# Swap by swap: a minibinder against a LytTR family protein

The target was a LytTR family DNA-binding domain-containing protein from *Leuconostoc mesenteroides*.

Target sequence: RCVQVYSLVQQRKNQSCQSKNKSCLISSALDKKHSELLTYEQDKPLDLFHYNTSQCHFQIPFNDILFFETISGTRQIALVSKNKRIQFTGRLQDIEAMDDRLFRSHRSYLVNINKIEQIDKVNNEIILHNQLTCLISRRKIKALRNLL

Starting binder: DEDEEFPSMYIKYRDLNGRPMKIKSITIGEPRERRGRTYYWATIIDEDGSIFSSYYPAEEVFYLLQ

A model of the two together, with the target as the first chain:
């Protein structure tokens, strides 16, 4: 939890912390540590999914993504990983176009093909890691098998 | 349509049970007001290093700081 870090920013806002509001969480030592971490990450091949619109920006390792699903009655999408569910505004059509490793199995689902464990043709479902399931349209089953 | 989408357009960051996740840090930026509501541009770094930036309603920022 970041309560301690936020409190430090609030305590220091009377000085140059206001001019460094976004970096008051980071002392000189923390700034150096973050710079070193960024340099380390730049030196390694990272496979990140980047989502970048005027309303939100996020980066998540592609390997953490299980699937995206629409949230009925809204303009929002949920990104589902092993341990988190991230809701944001977007359309599966746009995300599908960003990476061909994402397969549009159903009007409501966009699935990371690298995370598929099984296709259940009886129930028209894709079984993913962690026992999660996504729907697949009957007409999409053949296309998905050709990609696996 | 543009203005109506803005107040509802933010990243909702939760675990699989719908509860707030523990986060490594949050950086709170400039406020912005729309239709009487205050939103902050905030950047969240979670415990596994993923980075999320969005406008968040002020009450969500408070909730994440708990």
């Amino acid at each position: 939890r970041c309560v301690q870090v936020y409190s430090l920013v609030q305590q220091r806002k009377n000085q140059s912390c206001q001019s460094k509001n976004k970096s008051c969480l980071i002392s000189s030592a923390l700034d150096k540590k973050h710079s070193e971490l960024l340099t380390y990450e730049q030196d390694k091949p990272l496979d990140l999914f980047h989502y970048n619109t005027s309303q939100c920006h996020f980066q998540i390792p592609f390997n953490d993504i299980l699937f995206f699903e629409t949230i009925s009655g809204t303009r929002q999408i949920a990104l589902v990983s092993k341990n988190k569910r991230i809701q944001f505004t977007g359309r599966l059509q746009d995300i599908e176009a960003m990476d061909d490793r994402l397969f549009r199995s159903h009007r409501s689902y966009l699935v990371n093909i690298n995370k598929i464990e099984q296709i259940d043709k009886v129930n028209n479902e894709i079984i993913l890691h962690n026992q999660l399931t996504c729907l697949i349209s009957r007409r999409k089953i053949k296309a998905l098998r050709n990609l696996l | 349509d543009e203005d109506e989408e803005f107040p509802s357009m933010y990243i909702k960051y939760r675990d699989l049970n719908g509860r707030p996740m523990k986060i490594k840090s949050i950086t709170i930026g400039e406020p912005r007001e729309r239709r009487g509501r205050t939103y902050y541009w905030a950047t969240i770094i979670d415990e596994d290093g993923s980075i999320f930036s969005s406008y968040y309603p002020a009450e969500e920022v408070f909730y994440l700081l708990q």

All structures and changes in binding described here were computed predictions, and none was checked by experiment.

## L16D+K24R+F52Y

In the starting binder, the first parent, loop residue Leu16 rested against target Lys82, Asn83 and Lys84, strand residue Phe52 against target Phe58 and Ile86, and Lys24 had no lasting partner. Predicted affinity was lower for the mutant, which could not be placed reliably. Making hydrophobic contact residues more polar may have been responsible.

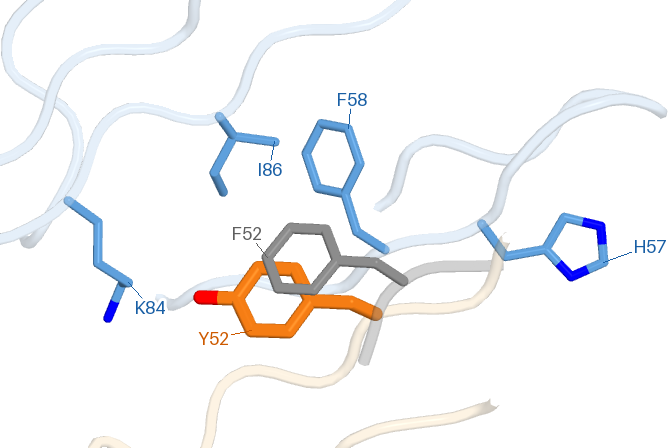
F52Y near target Phe58, Lys84 and Ile86, with the old side chain gray, the new one orange and target residues blue. Each close-up shows one of several predicted models, with close polar atoms joined by dashes; a bond that most other predictions lack is treated as absent in the text.

## I11V+S50T

The binder's loop residue Ile11 touched target Cys56 and Phe58, while strand residue Ser50 met target Ile60. Predicted binding stayed about level, and the parent was kept. In a shifted pose, Val11 had no regular contact and Thr50 hydrogen-bonded to target Lys84, so loss and gain may have cancelled.

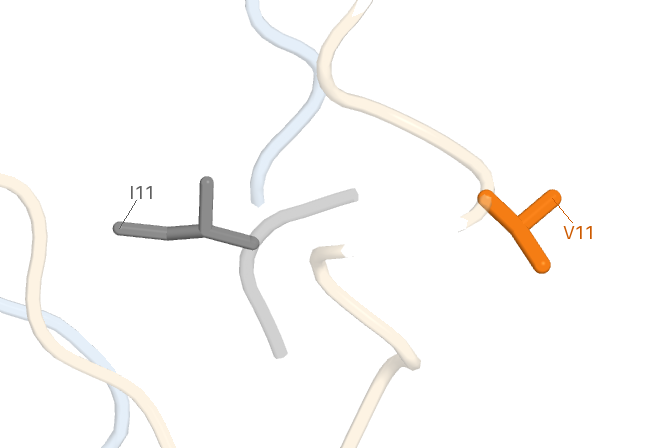
I11V, with the old binder overlaid on the new pose.

## D15W+K24L+T27V

Binder Asp15, in a loop, grazed target Asn83, Lys84 and Arg85; binder Lys24 and Thr27 made no sustained contact. The swaps left predicted affinity essentially unchanged and were dropped. Trp15 formed a backbone hydrogen bond with target Asn83, but Leu24 and Val27 only skimmed the target, probably burying little surface.

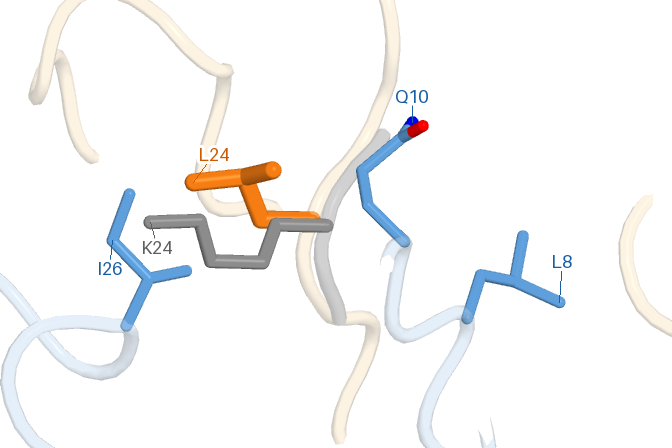
K24L near target Leu8, Gln10 and Ile26.

## L16F+S50G

Binder Leu16 lay along target Lys82 to Lys84, and binder Ser50 against target Ile60. The pair was expected neither to help nor to hurt, so the parent stayed. Phe16 reached target Val80 and Leu132, while Gly50 merely brushed target Gln59. New hydrophobic packing perhaps just replaced what was lost.

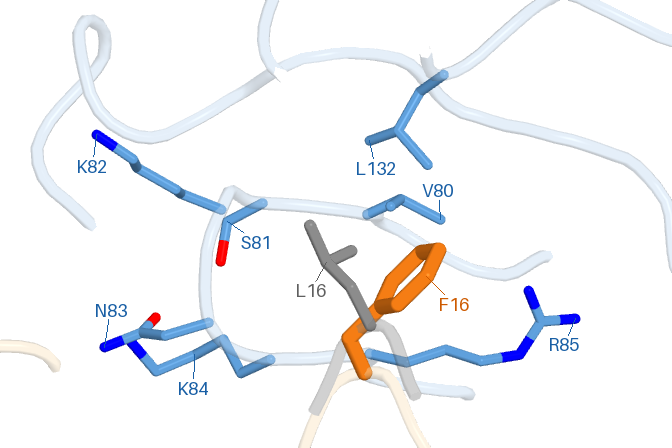
L16F among target Val80, Lys82, Asn83, Lys84 and Leu132.

## I23E

Ile23, in a binder loop, made only glancing contact with target Cys2. Glutamate here was predicted to boost binding, and this mutant became the parent. Glu23 found no steady partner, and the pose shifted, separating binder Leu65 from target Tyr6, among other losses. A charge may suit an exposed loop, but the contacts did not explain the gain.

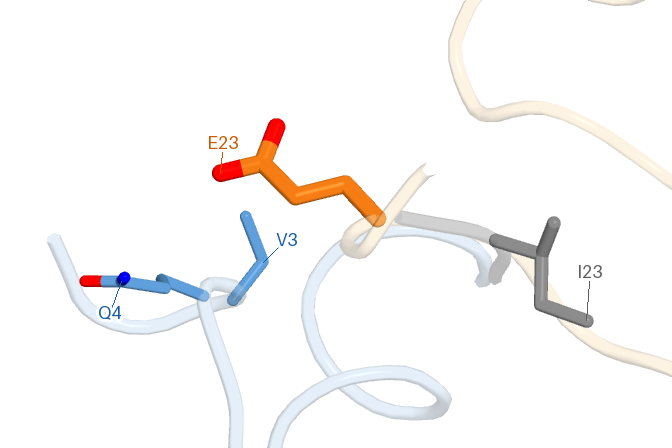
I23E near target Val3 and Gln4.

## E23I+S53Y

This mutant reversed the swap at unengaged Glu23 and replaced binder Ser53, whose strand paired through its backbone with target His57. Predicted affinity was far lower, and no dependable pose emerged. Undoing I23E presumably cost something, and the bulky tyrosine may also have crowded the paired strands.

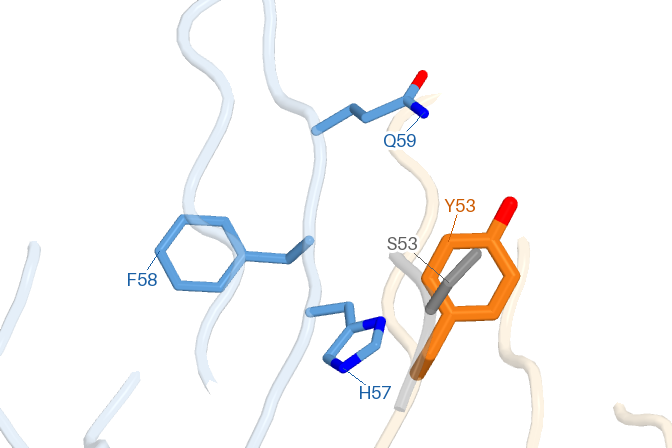
S53Y beside target His57, Phe58 and Gln59.

## W41S+D46W

On one binder strand, Trp41 leaned on target His57 and Asp46 formed a salt bridge with target Lys84. Replacing both was expected to hurt badly. The binder's placement became uncertain, plausibly because a broad aromatic surface and a charge pair disappeared together.

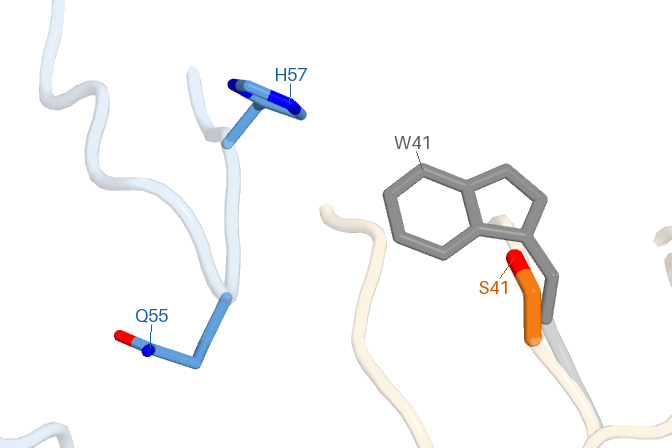
W41S overlaid on the parent's pose, near target Gln55 and His57.

## L64F+L65E

Neither Leu64 nor Leu65, both in the binder's helix, consistently touched the target in this parent. The swaps were predicted to diminish binding sharply, leaving no trustworthy pose. Interface contacts offered no explanation; the leucines may have supported the binder's own fold.

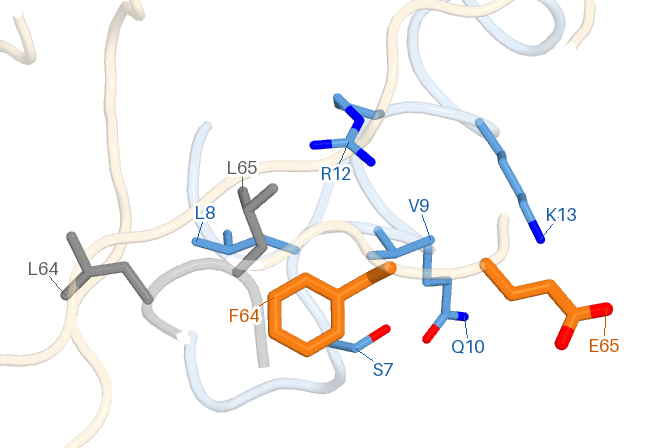
L64F+L65E overlaid on the parent's pose, near target Leu8, Val9, Arg12 and Lys13.

## Y13R+L16F

Tyr13, on the binder's first strand, lay against target Lys84, and binder Leu16 against target Asn83 and Lys84. Predicted affinity hardly moved, and the parent was retained. Arg13 only grazed target Arg85, but Phe16 added target Val80 and Lys82, and binder Asp48 and Ser50 gained hydrogen bonds. These additions may have compensated for the tyrosine.

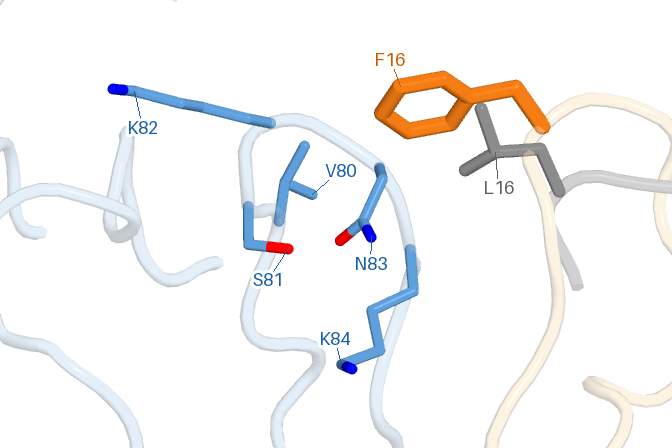
L16F beside target Val80, Lys82, Asn83 and Lys84.

## F52Y

The ring of binder Phe52 sat against target Phe58, Lys84 and Ile86. With just a hydroxyl added, predicted affinity was much lower and the complex could not be modelled with confidence. This largely hydrophobic patch probably gave the hydroxyl neither room nor a hydrogen-bond partner, which could also account for the first mutant's result.

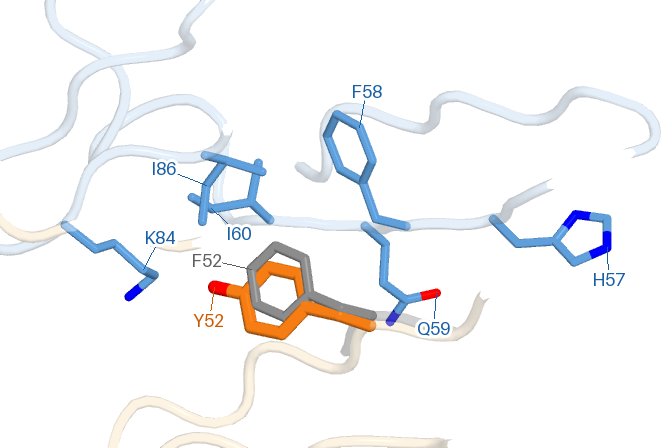
F52Y overlaid on the parent's pose, among target Phe58, Ile60, Lys84 and Ile86.

## E4L+I11A+I51T

In the binder, Glu4 brushed target Arg75, Ile11 touched target Cys56 and Phe58, and strand residue Ile51 held target Gln59 through backbone bonding and packing. Predicted affinity was higher, and all three swaps entered the parent.

Ala11 settled against target Gln55, Cys56 and Phe88, Thr51 preserved the old contacts, and Leu4 had no stable partner. Binder Gly49 and Ser54 gained hydrogen bonds to target Gln59 and Gln55, respectively. The smaller alanine may have let the strands seat better, although no swap was tested alone.

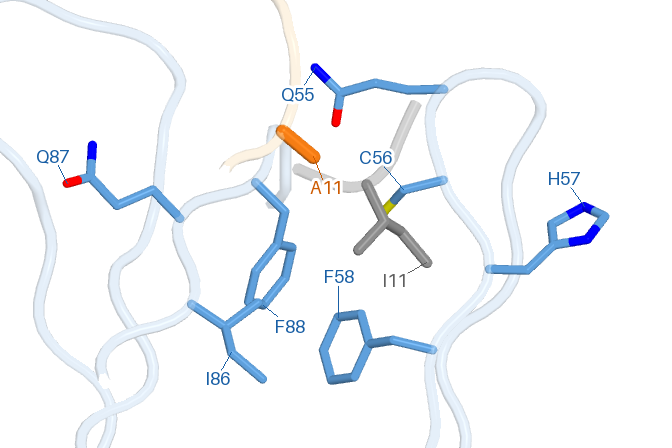
I11A among target Gln55, Cys56, Phe58 and Phe88.

## M9H+A11H+D15A

Among these binder loop residues, Met9 made backbone hydrogen bonds to target Gln55 and Gln76, Ala11 met target Gln55, Cys56 and Phe88, and Asp15 skimmed target Asn83 to Arg85. The combination was expected to hurt greatly. His9 disengaged, His11 lost target Cys56 but bonded to the backbone of target Thr89, and Ala15 remained peripheral. Losing the anchor at position 9 was one plausible cause.

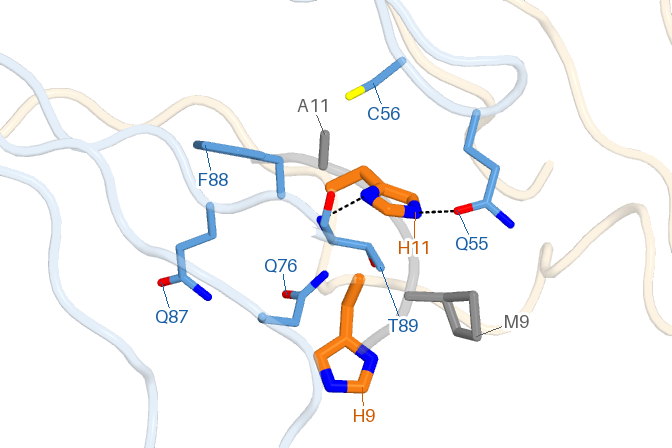
M9H+A11H near target Gln55, Gln76, Phe88 and Thr89.

## A11I+K12R

Binder Ala11 nestled against target Gln55, Cys56 and Phe88, and its strand neighbour Lys12 paired with target Gln87. The mutant was predicted to diminish binding. Arg12 kept the pairing, while Ile11 returned to target Cys56 and Phe58, and the hydrogen bonds from binder Gly49 and Ser54 vanished. That reversal fitted the idea that a small residue 11 allowed better seating.

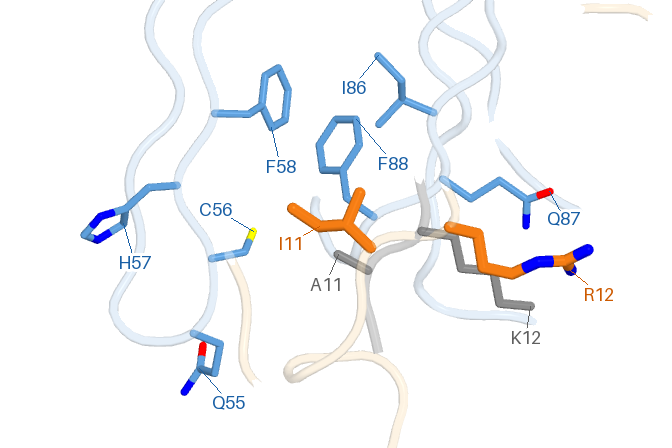
A11I+K12R near target Cys56, Phe58, Gln87 and Phe88.

## Y13Q

Binder Tyr13 covered target Lys84 and Ile86. Predicted affinity was far lower with glutamine. Gln13 still touched both and even hydrogen-bonded to the lysine, but the pose moved and binder Gly49 lost its bond to target Gln59. The ring's broad surface probably mattered; the tolerated Y13R had come with a potentially compensating Phe16.

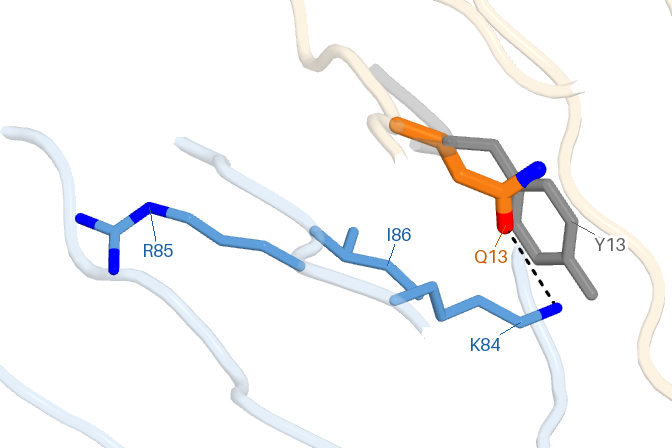
Y13Q beside target Lys84, Arg85 and Ile86.

## D15E

This swap lengthened binder Asp15, which lightly touched target Asn83 to Arg85, by one methylene group. It was predicted to diminish binding severely, and no reliable pose was found. Such faint contacts could not explain this. Loop shape may have been involved, though tryptophan had been tolerated here alongside other swaps in an earlier parent.

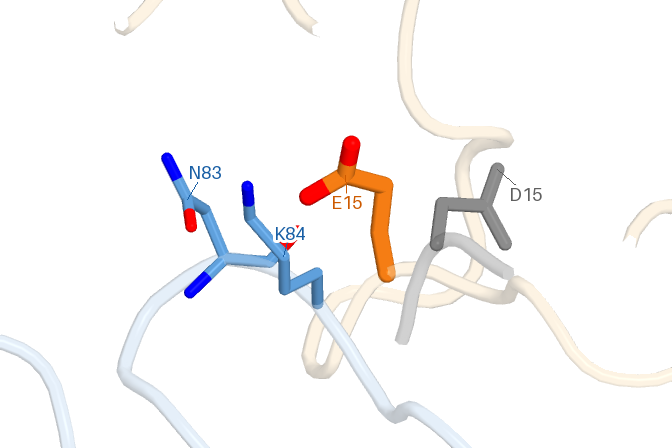
D15E near target Asn83 and Lys84.

## A11I+R14Y

Binder Ala11 contacted target Gln55, Cys56 and Phe88, while strand residue Arg14 paired with the backbone of target Arg85. Together the swaps were expected to hurt. Tyr14 kept that pairing and reached target Gln87, but binder Lys12 and Tyr13 lost packing. With Ile11 back against target Phe58, binder Gly49 again lost its hydrogen bond, casting further suspicion on the isoleucine.

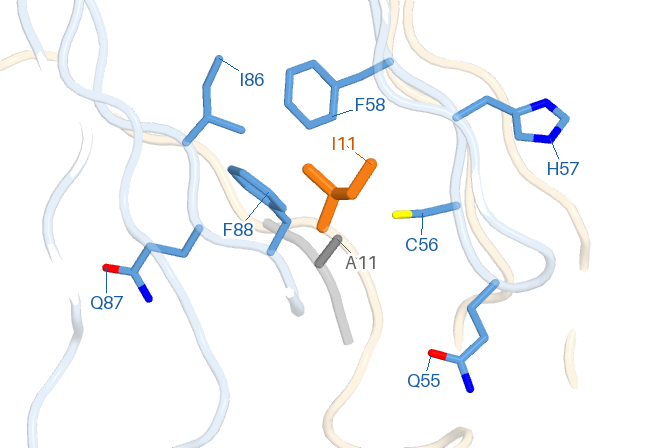
A11I among target Gln55, Cys56, Phe58 and Phe88.

## S8P+R19E

The binder's loop residues Ser8 and Arg19 had no persistent target contacts. The mutant had higher predicted affinity and became the parent. Neither new residue engaged the target, but in the adjusted pose binder Met9 reached target Thr74, and target Cys56 traded binder Ala11 for Trp41. Proline may have stiffened the loop, or glutamate may have suited the target's net positive charge.

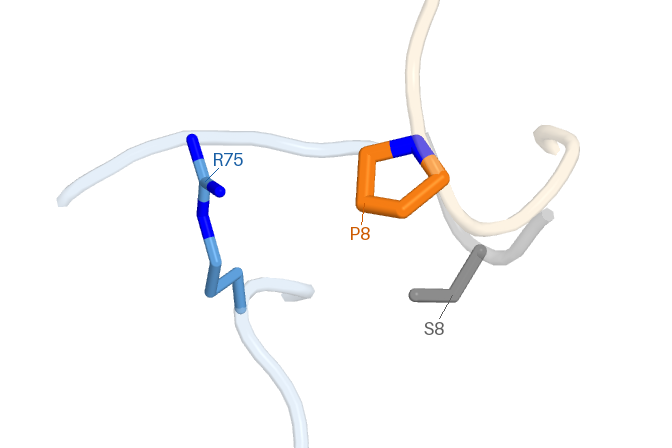
S8P near target Arg75.

## K12R+R14Y+S53E

Binder Lys12, Arg14 and Ser53 paired through their backbones with target Gln87, Arg85 and His57, respectively. Predicted affinity was lower, so the parent stood. The pairings survived, and Tyr14 and Glu53 added side-chain contacts, but binder Met9 lost its packing against target Thr74 and Gln76, as did Phe52 against target Cys56. Those losses may have outweighed the additions.

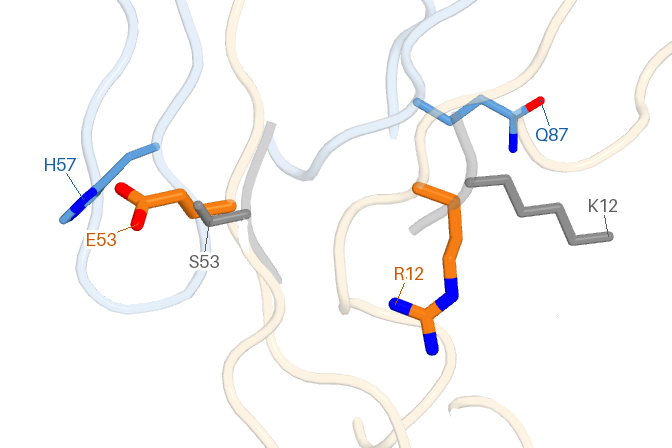
K12R+S53E with target Gln87 and His57.

## E4L+S8P+I11A+R19E+I23E+I51T

The best design carried these six swaps. Its predicted affinity was far higher than the starting binder's, and its interface was modelled with confidence.

Final binder: DEDLEFPPMYAKYRDLNGEPMKEKSITIGEPRERRGRTYYWATIIDEDGSTFSSYYPAEEVFYLLQ

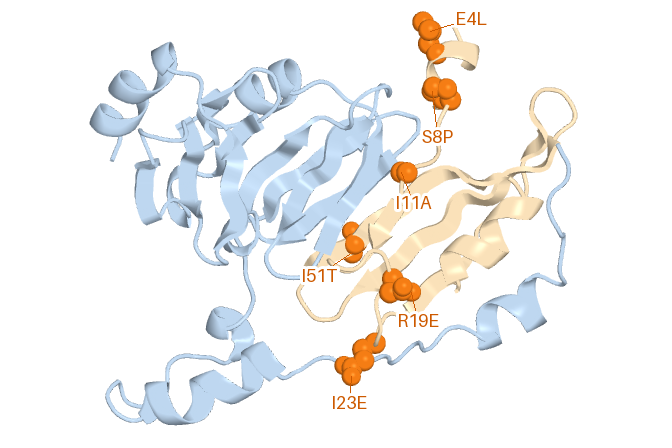
The final complex, with the target pale blue, the binder pale orange and side chains that differ from the start as orange spheres.

## What this target wants from a binder

The predictions favored backbone pairing along two target strands: binder Lys12 and Arg14 with target Gln87 and Arg85, and binder Thr51 and Ser53 with target Gln59 and His57. Single swaps gave the clearest side-chain lessons, favoring phenylalanine over tyrosine at binder position 52, against target Phe58 and Ile86, and tyrosine over glutamine at 13, against target Lys84 and Ile86.

Combined swaps suggested, less firmly, that the binder needed a small residue at 11, hydrophobic side chains at 9 and 16, tryptophan at 41 and an acid at 46 facing target Lys84. Away from direct contact, the predictions preferred binder Glu23, and Pro8 together with Glu19.

They disfavored added polarity at binder position 52, glutamate at 15, and the combinations that enlarged Ala11 or Ser53 or replaced the helix leucines. Extra contacts at a swapped residue were a poor guide by themselves, since predicted binding often fell when contacts were lost elsewhere.